# Reading an antibody interface on KhpA

An arginine on one strand of the RNA-binding protein KhpA meets both the backbone and the acidic side chains of a light-chain loop in the starting binder, an antibody Fv. Every structure and effect on binding described here comes from computation, not experiment.

The target sequence: MDLLTFIVRELVTKPDEVSVKETNKGNTVIFELSVAPEDTGKIIGKNGKRAQAIRSIMKAKYAKSGKRVVVDILG

The starting design: VH: QVQLVQSGAEVKKPGASVKVSCKASGYTFTDGAMHWVRQAPGQGLEWVGWIIPKRGGAFYAQKFRGRVTMTRDTSISTAYMELSRLRSDDTAVYYCARLHTVDDGKPRSYWGRGTLVTVSS VL: QAVLTQPPSVSGAPGQRVTISCTGSSSKFDEDFIVHWYQQLPGTAPKLLIYGDDLRASGVPDRFSGSKSGTSASLAITGLQAEDEADYYCQSIDISDAGKVFGGGTQLTVL

Structure prediction before any mutation:
């Protein structure tokens, strides 16, 4: 189970509906995150702070590679 | 080839309902979300909501909650948007779209041609 | 009620560079949120132009570029051509509603 899927499953009410599509494009890695629609607010969090934290964690994972990380939360 | 084929134009009276269809082909219909976006004549784009066809869960922009229902039939790869209690300011072109996705490392979008819904007395 | 503000119109001559801004309120438009750009040619459905702040969609020439700094995003078009005459929309997430929001759109005129 990848890191983004693991983190997101802990935050939502329907973990079985979480999916992540990872795509590499040049020096960019793209994560397309899908959750149950009623869980979208849980991923974004108050004033976007949870989404910001999730992106920061993913950026840190790829920091040594120098890759740019894109996390697309709502598909 | 990905295609989103929408139902034809509709003329409705205030207070009625309309149900717009969007038939998908050329990809696995249950992969990803289907969005509905409308555009009133001469105006900008307005997001109505989205559905995840795999399980049928939907989420609506707050402006439309209580009046819109999004459904799908996976056996015919078709998404639906139904808008009730129509008023004249619901006159718009309604698009189904895969707003944005990445296929083979290339960002893309796929849109239907739009369905004009006219609400007039 | 998130608002992505775009200038209503911009213009440029063929061969010139134009930019289109997209600015959110500070509470609704975090620099870590992704901005997408769409082009809508007259009489057609929109199409994705820029994904994820700066990634060009399939088939989009490199004279189109996106950037983001702080709470503002920008679409730049260099070597302006007549076929670039269109409406352009930015799109992001409305963090208060957990939904999508489009900017009001910018009409580009090529003189």
């Amino acid at each position: 189970m990848d890191l983004l899927t693991f983190i997101v499953r802990e935050l939502v009410t329907k973990p079985d509906e979480v999916s992540v599509k990872e795509t590499n494009k040049g020096n960019t890695v793209i994560f397309e995150l899908s959750v149950a629609p009623e869980d979208t607010g849980k991923i974004i969090g108050k004033n976007g702070k949870r989404a910001q934290a999730i992106r920061s964690i993913m950026k840190a994972k790829y920091a040594k590679s120098g890759k740019r990380v894109v996390v697309d939360i709502l598909g | 080839q990905v295609q989103l084929v929408q139902s034809g134009a509709e003329v409705k009276k205030p207070g009625a309902s309309v149900k717009v269809s969007c038939k998908a082909s050329g990809y696995t219909f249950t992969d990803g979300a289907m969005h509905w976006v409308r555009q009133a004549p001469g105006q900008g784009l307005e997001w109505v909501g989205w559905i995840i066809p795999k399980r049928g869960g939907a989420f609506y922009a707050q402006k439309f909650r209580g009046r819109v229902t999004m459904t799908r039939d996976t056996s015919i790869s078709t998404a639906y948007m139904e808008l009730s209690r129509l008023r004249s300011d619901d006159t718009a072109v309604y698009y189904c779209a895969r707003l944005h996705t990445v296929d083979d490392g290339k960002p893309r979008s796929y849109w239907g041609r739009g369905t004009l819904v006219t609400v007039s007395s | 009620q998130a608002v992505l503000t775009q200038p209503p119109s911009v213009s440029g001559a063929p061969g010139q560079r134009v930019t289109i801004s997209c600015t959110g309120s500070s509470s609704k438009f975090d620099e870590d949120f992704i901005v997408h750009w769409y082009q809508q040619l007259p009489g057609t459905a929109p199409k994705l132009l820029i994904y994820g702040d700066d990634l060009r969609a399939s088939g989009v020439p490199d004279r189109f570029s996106g950037s983001k700094s702080g709470t503002s995003a920008s679409l730049a078009i260099t070597g302006l051509q007549a076929e670039d005459e269109a409406d352009y929309y930015c799109q992001s997430i409305d963090i208060s509603d957990a939904g999508k929001v489009f900017g009001g759109g910018t009409q580009l005129t090529v003189l």

Binder residues are marked heavy or light and numbered sequentially along each chain, not by an antibody scheme.

## CDR-L1 and the target helix

Light Phe33 rests against target Gly48 and Ala51. What would you expect from changing light phenylalanine 33 to glutamate?

Expect much stronger predicted binding; this mutant becomes the best design so far. Glutamate forms a salt bridge with target Arg55, which probably rewards a negative charge more than the helix rewards an aromatic ring. Elsewhere, light-chain packing grows, and heavy Asp103 loses its salt bridge to target Lys21.

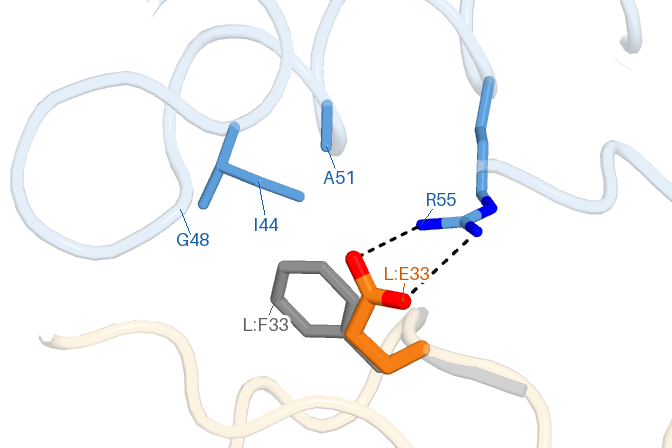
Light phenylalanine 33 to glutamate near target Gly48, Ala51 and Arg55, with the old side chain gray, the new orange and target residues blue. Throughout, dashed lines are the polar contacts of just the one model drawn; the text goes by what most predictions agree on, which may be fewer bonds.

## Around the rim

Heavy Arg55 lies against target Glu17. What does changing heavy arginine 55 to isoleucine do to binding?

It impairs predicted binding and is dropped. Isoleucine touches target Glu17 and also Ala36, but a branched, oily side chain may be a poor neighbour for the carboxylate.

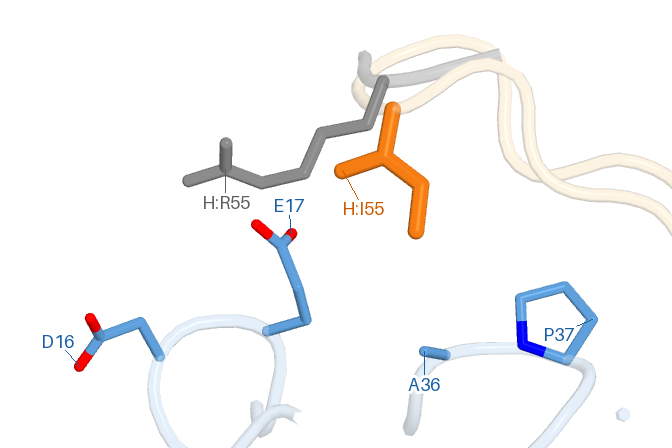
Heavy arginine 55 to isoleucine, with target Asp16, Glu17, Ala36 and Pro37.

Light Leu55 contacts target Thr28 and Ile30. Would changing light leucine 55 to phenylalanine disrupt binding?

Yes, modelled binding weakens, so leucine stays. The ring keeps target Ile30 but trades Thr28 for Lys25, which loses its contact with heavy Pro107. The added bulk may unsettle the neighbouring packing.

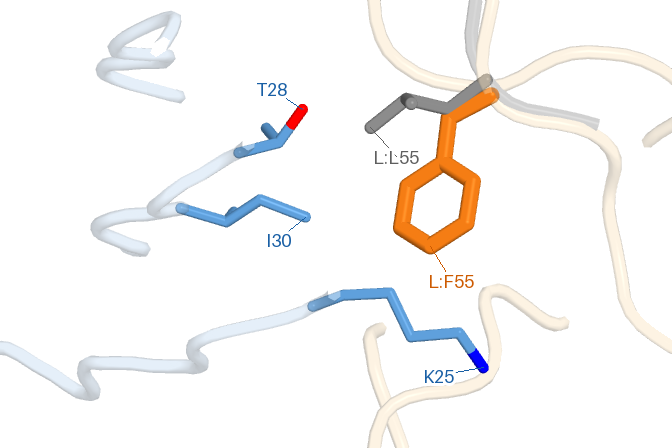
Light leucine 55 to phenylalanine, with target Lys25, Thr28 and Ile30.

Heavy Asp103 now only grazes target Lys21. Does changing heavy aspartate 103 to asparagine enhance binding?

No, it reduces computed binding and is set aside. Asparagine makes equally faint contact, so the loss may reflect a longer-range attraction between aspartate and lysine.

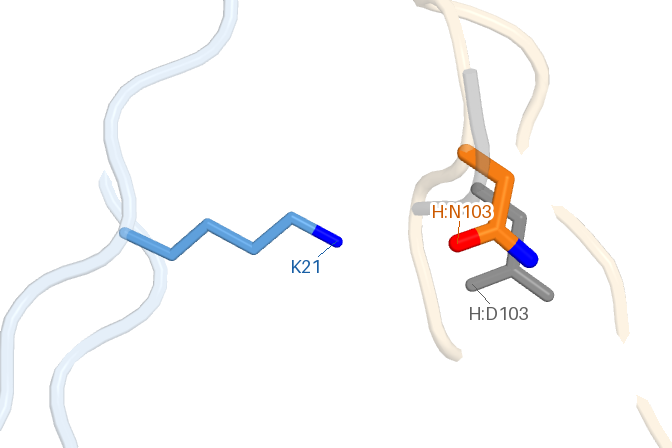
Heavy aspartate 103 to asparagine beside target Lys21.

Heavy Arg55 still leans on target Glu17. How is the favourability of binding affected by changing heavy arginine 55 to glycine?

It is predicted to be about the same, and arginine is retained. Glycine makes no lasting target contact. This suggests that arginine contributes little, and that isoleucine brings a penalty of its own.

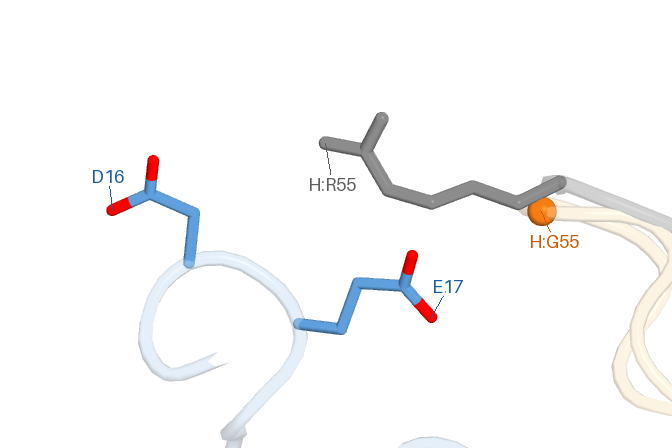
Heavy arginine 55 to glycine near target Asp16 and Glu17.

## The target's C-terminal strand and nearby loops

Light Ile34 sits on target Val70 and Asp72. What would you expect from changing light isoleucine 34 to arginine?

Expect far weaker binding in the model, so isoleucine stays. Arginine still touches target Val70 but brings positive charge close to target Arg55, Lys59 and Arg68, making repulsion the likely cause. CDR-L3 also loses some packing, and a new salt bridge from heavy Arg55 to target Glu17 does not compensate.

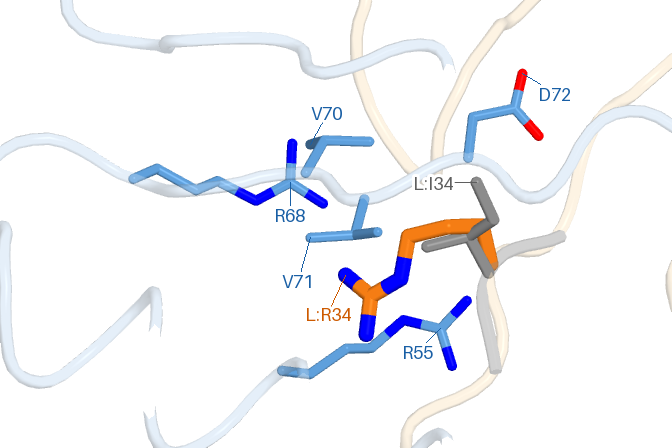
Light isoleucine 34 to arginine, with target Arg55, Arg68, Val70 and Asp72.

Heavy Trp50 touches target Leu74 in the best design so far. What does changing heavy tryptophan 50 to glutamine do to binding?

It lowers predicted affinity and is not kept. Glutamine hydrogen-bonds to the backbone of target Leu74, apparently too little to replace the broad surface of the ring.

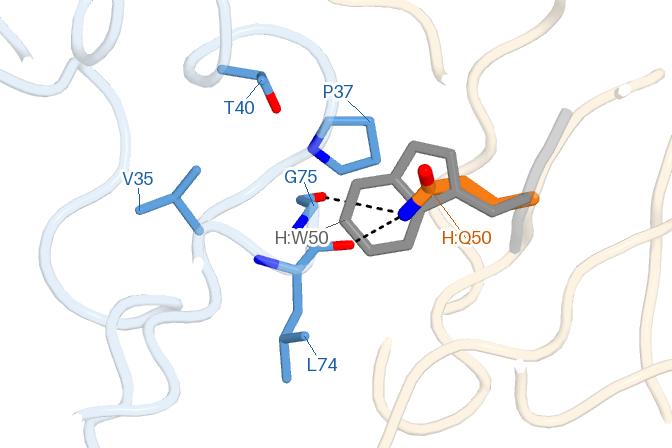
Heavy tryptophan 50 to glutamine, with target Pro37, Thr40 and Leu74.

Light Asp30 only brushes target Asn47 and Gln52. Would changing light aspartate 30 to asparagine disrupt binding?

No, it enhances predicted binding, and this mutant becomes the best design so far. Asparagine hydrogen-bonds to the backbone of target Asn47 and Gly48 and rests against Gln52. Its amide can donate hydrogen bonds, which a carboxylate cannot, and that probably suits this loop.

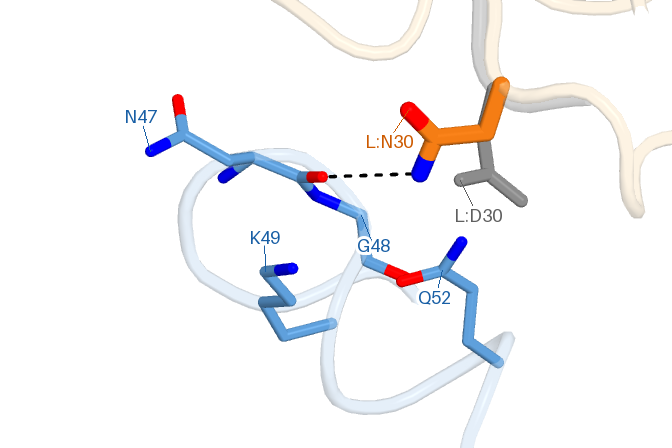
Light aspartate 30 to asparagine, with target Asn47, Gly48 and Gln52.

The backbone of light Gly52 hydrogen-bonds to target Arg68. Does changing light glycine 52 to glutamine enhance binding?

No, computed binding falls sharply, and glycine stays. The mutant cannot be placed reliably on the target, so its contacts are unknown. There may be no room for a side chain, or the loop may need glycine's backbone freedom.

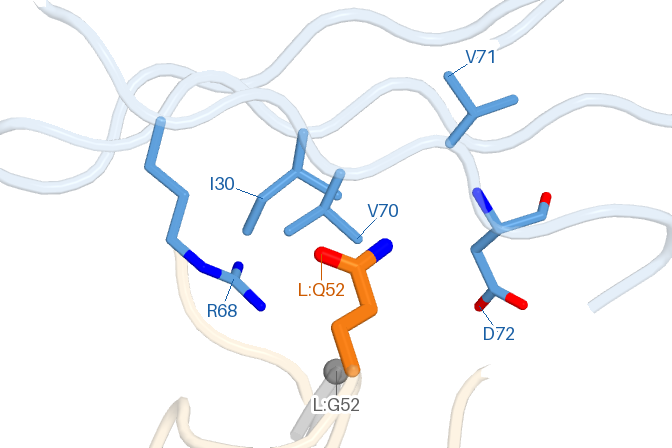
Light glycine 52 to glutamine, overlaid on the earlier design's pose near target Ile30, Arg68 and Val70.

## CDR-H3 against the sheet

Heavy Val102 nestles among target Thr23, Ile30 and Glu32, while its backbone hydrogen-bonds to target Lys21 and Glu32. How is the favourability of binding affected by changing heavy valine 102 to lysine?

It drops steeply in the prediction, and the replacement is discarded. No dependable bound arrangement emerges. A long, charged side chain plausibly fails to fit where compact valine sits.

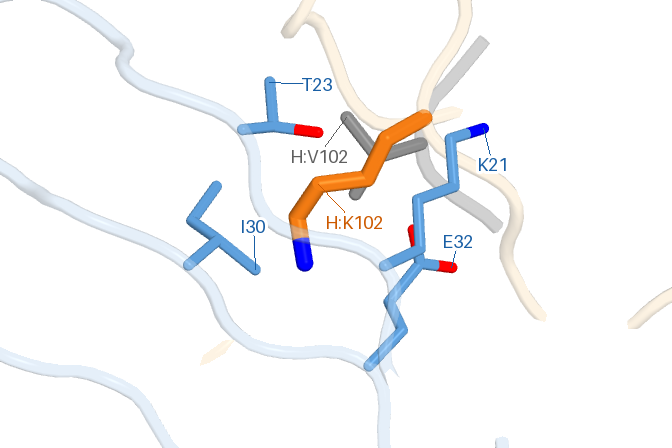
Heavy valine 102 to lysine, overlaid on the earlier design's pose with target Lys21, Thr23, Ile30 and Glu32.

Heavy His100 hydrogen-bonds to target Asp72. What would you expect from changing heavy histidine 100 to proline?

Expect roughly unchanged predicted binding; the replacement is not adopted. Proline only skims target Glu32 and Asp72. Heavy Thr101 gains a hydrogen bond to target Glu32, while heavy Trp50 and light Asp32 lose some packing, so gains and losses may cancel.

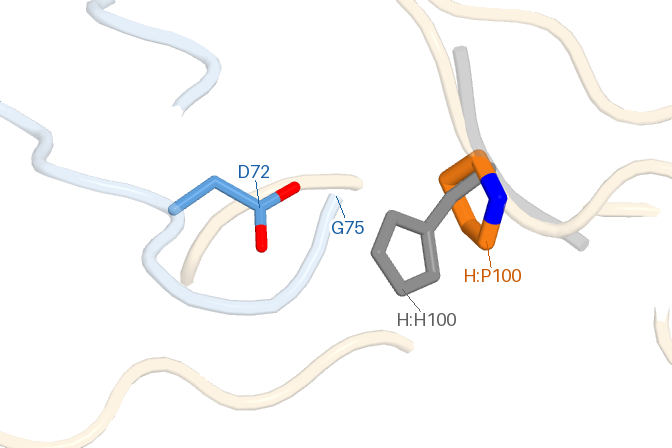
Heavy histidine 100 to proline near target Asp72 and Gly75.

Heavy His100 therefore keeps its bond to target Asp72. What does changing heavy histidine 100 to alanine do to binding?

It enhances modelled binding, making this the best design so far. Alanine hardly reaches target Glu32 and Asp72, so contacts do not explain the gain. Perhaps histidine costs more to accommodate than its bond repays, and alanine removes that cost without proline's backbone constraint.

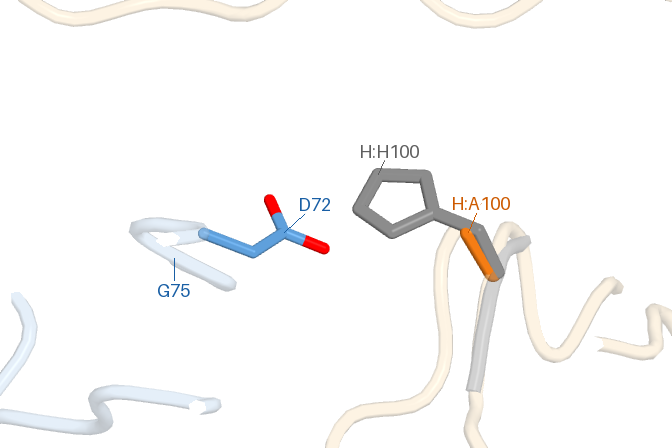
Heavy histidine 100 to alanine near target Asp72 and Gly75.

Heavy Pro107 lies against target Lys25. Would changing heavy proline 107 to glutamate disrupt binding?

No, predicted binding looks undisturbed, and proline stays. Glutamate keeps the contact and adds a salt bridge to target Lys25, which also bonds to the backbone of heavy Gly105. Lost light-chain contacts with target Arg68 and Ile73, or a looser loop, may offset these gains.

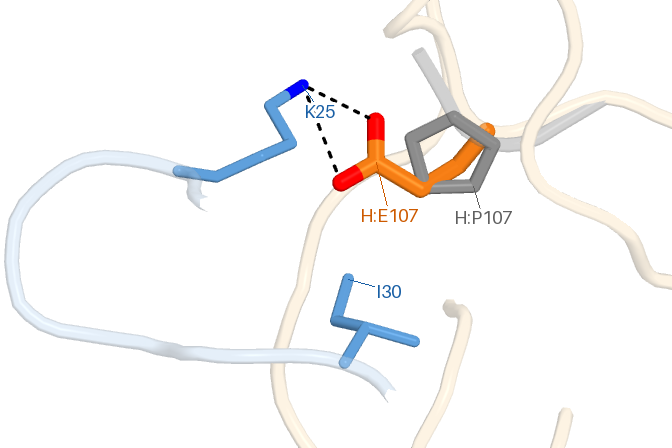
Heavy proline 107 to glutamate, with target Lys25 and Ile30.

Heavy Val102 remains tucked against target Thr23, Ile30 and Glu32. Does changing heavy valine 102 to threonine enhance binding?

No, it greatly reduces predicted binding, so valine is kept. The modelled complex is too uncertain to yield contacts. Threonine nearly matches valine's shape but swaps a methyl for a hydroxyl. Together with the lysine result, this suggests a need for a nonpolar side chain.

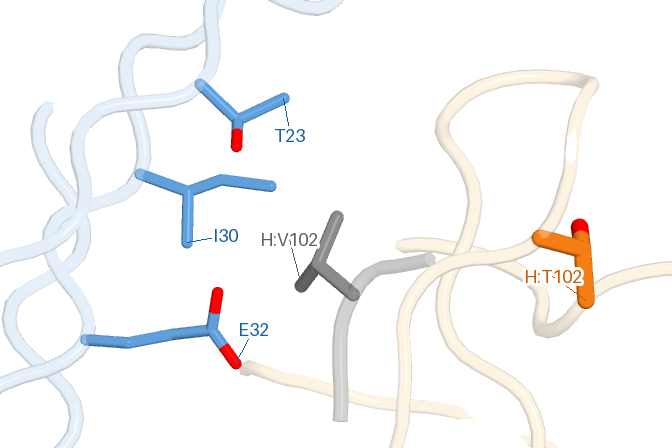
Heavy valine 102 to threonine, overlaid on the earlier design's pose with target Thr23, Ile30 and Glu32.

## CDR-H2 beside target Pro37

Heavy Gly57 makes only glancing contact with target Pro37. How is the favourability of binding affected by changing heavy glycine 57 to phenylalanine?

It goes down in the computation, and glycine remains. The ring lies against target Lys14, Glu17 and Pro37, but covering charged groups or straining the loop may cost more than this contact earns.

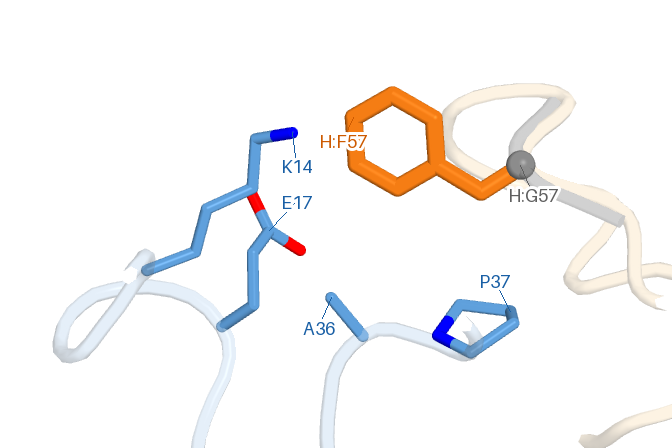
Heavy glycine 57 to phenylalanine, with target Lys14, Glu17 and Pro37.

## The whole interface

The best design overall carries light phenylalanine 33 to glutamate, light aspartate 30 to asparagine and heavy histidine 100 to alanine. Its predicted binding is far better than the starting design's, and its interface is modelled with confidence.

The final sequence: VH: QVQLVQSGAEVKKPGASVKVSCKASGYTFTDGAMHWVRQAPGQGLEWVGWIIPKRGGAFYAQKFRGRVTMTRDTSISTAYMELSRLRSDDTAVYYCARLATVDDGKPRSYWGRGTLVTVSS VL: QAVLTQPPSVSGAPGQRVTISCTGSSSKFNEDEIVHWYQQLPGTAPKLLIYGDDLRASGVPDRFSGSKSGTSASLAITGLQAEDEADYYCQSIDISDAGKVFGGGTQLTVL

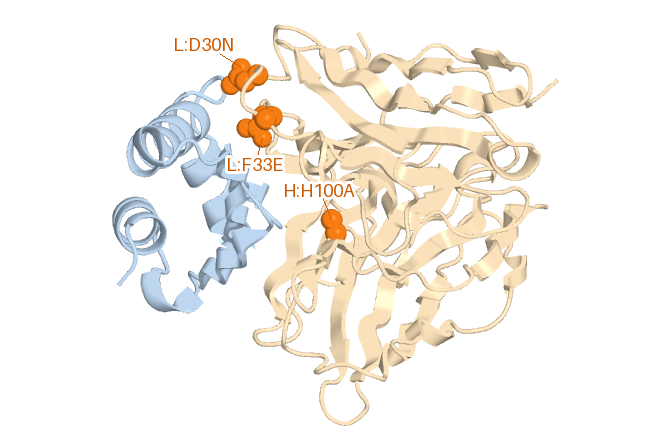
The final complex, with the target pale blue, the binder pale orange and side chains that differ from the start as orange spheres.

On the light chain, the predictions favour negative charge facing the target's basic patch: Glu33 pairs with target Arg55, while Asp53 and Asp54, neither varied here, pair with target Arg68. They also favour a hydrogen-bond donor at light 30, isoleucine at light 34, glycine at light 52 and leucine over phenylalanine at light 55.

On the heavy chain, they favour compact, nonpolar Val102 against the sheet, a small alanine at 100, an acid at 103 and the large Trp50 ring, which joins heavy Ile52 and Phe59 around target Pro37. Heavy 55 tolerates glycine, and heavy 107 tolerates glutamate.

The predictions weigh most strongly against positive charge at light 34, a long side chain at light 52 and polarity at heavy 102. They also discourage hydrophobic bulk at heavy 55 and 57 near target Glu17, even where it adds contact.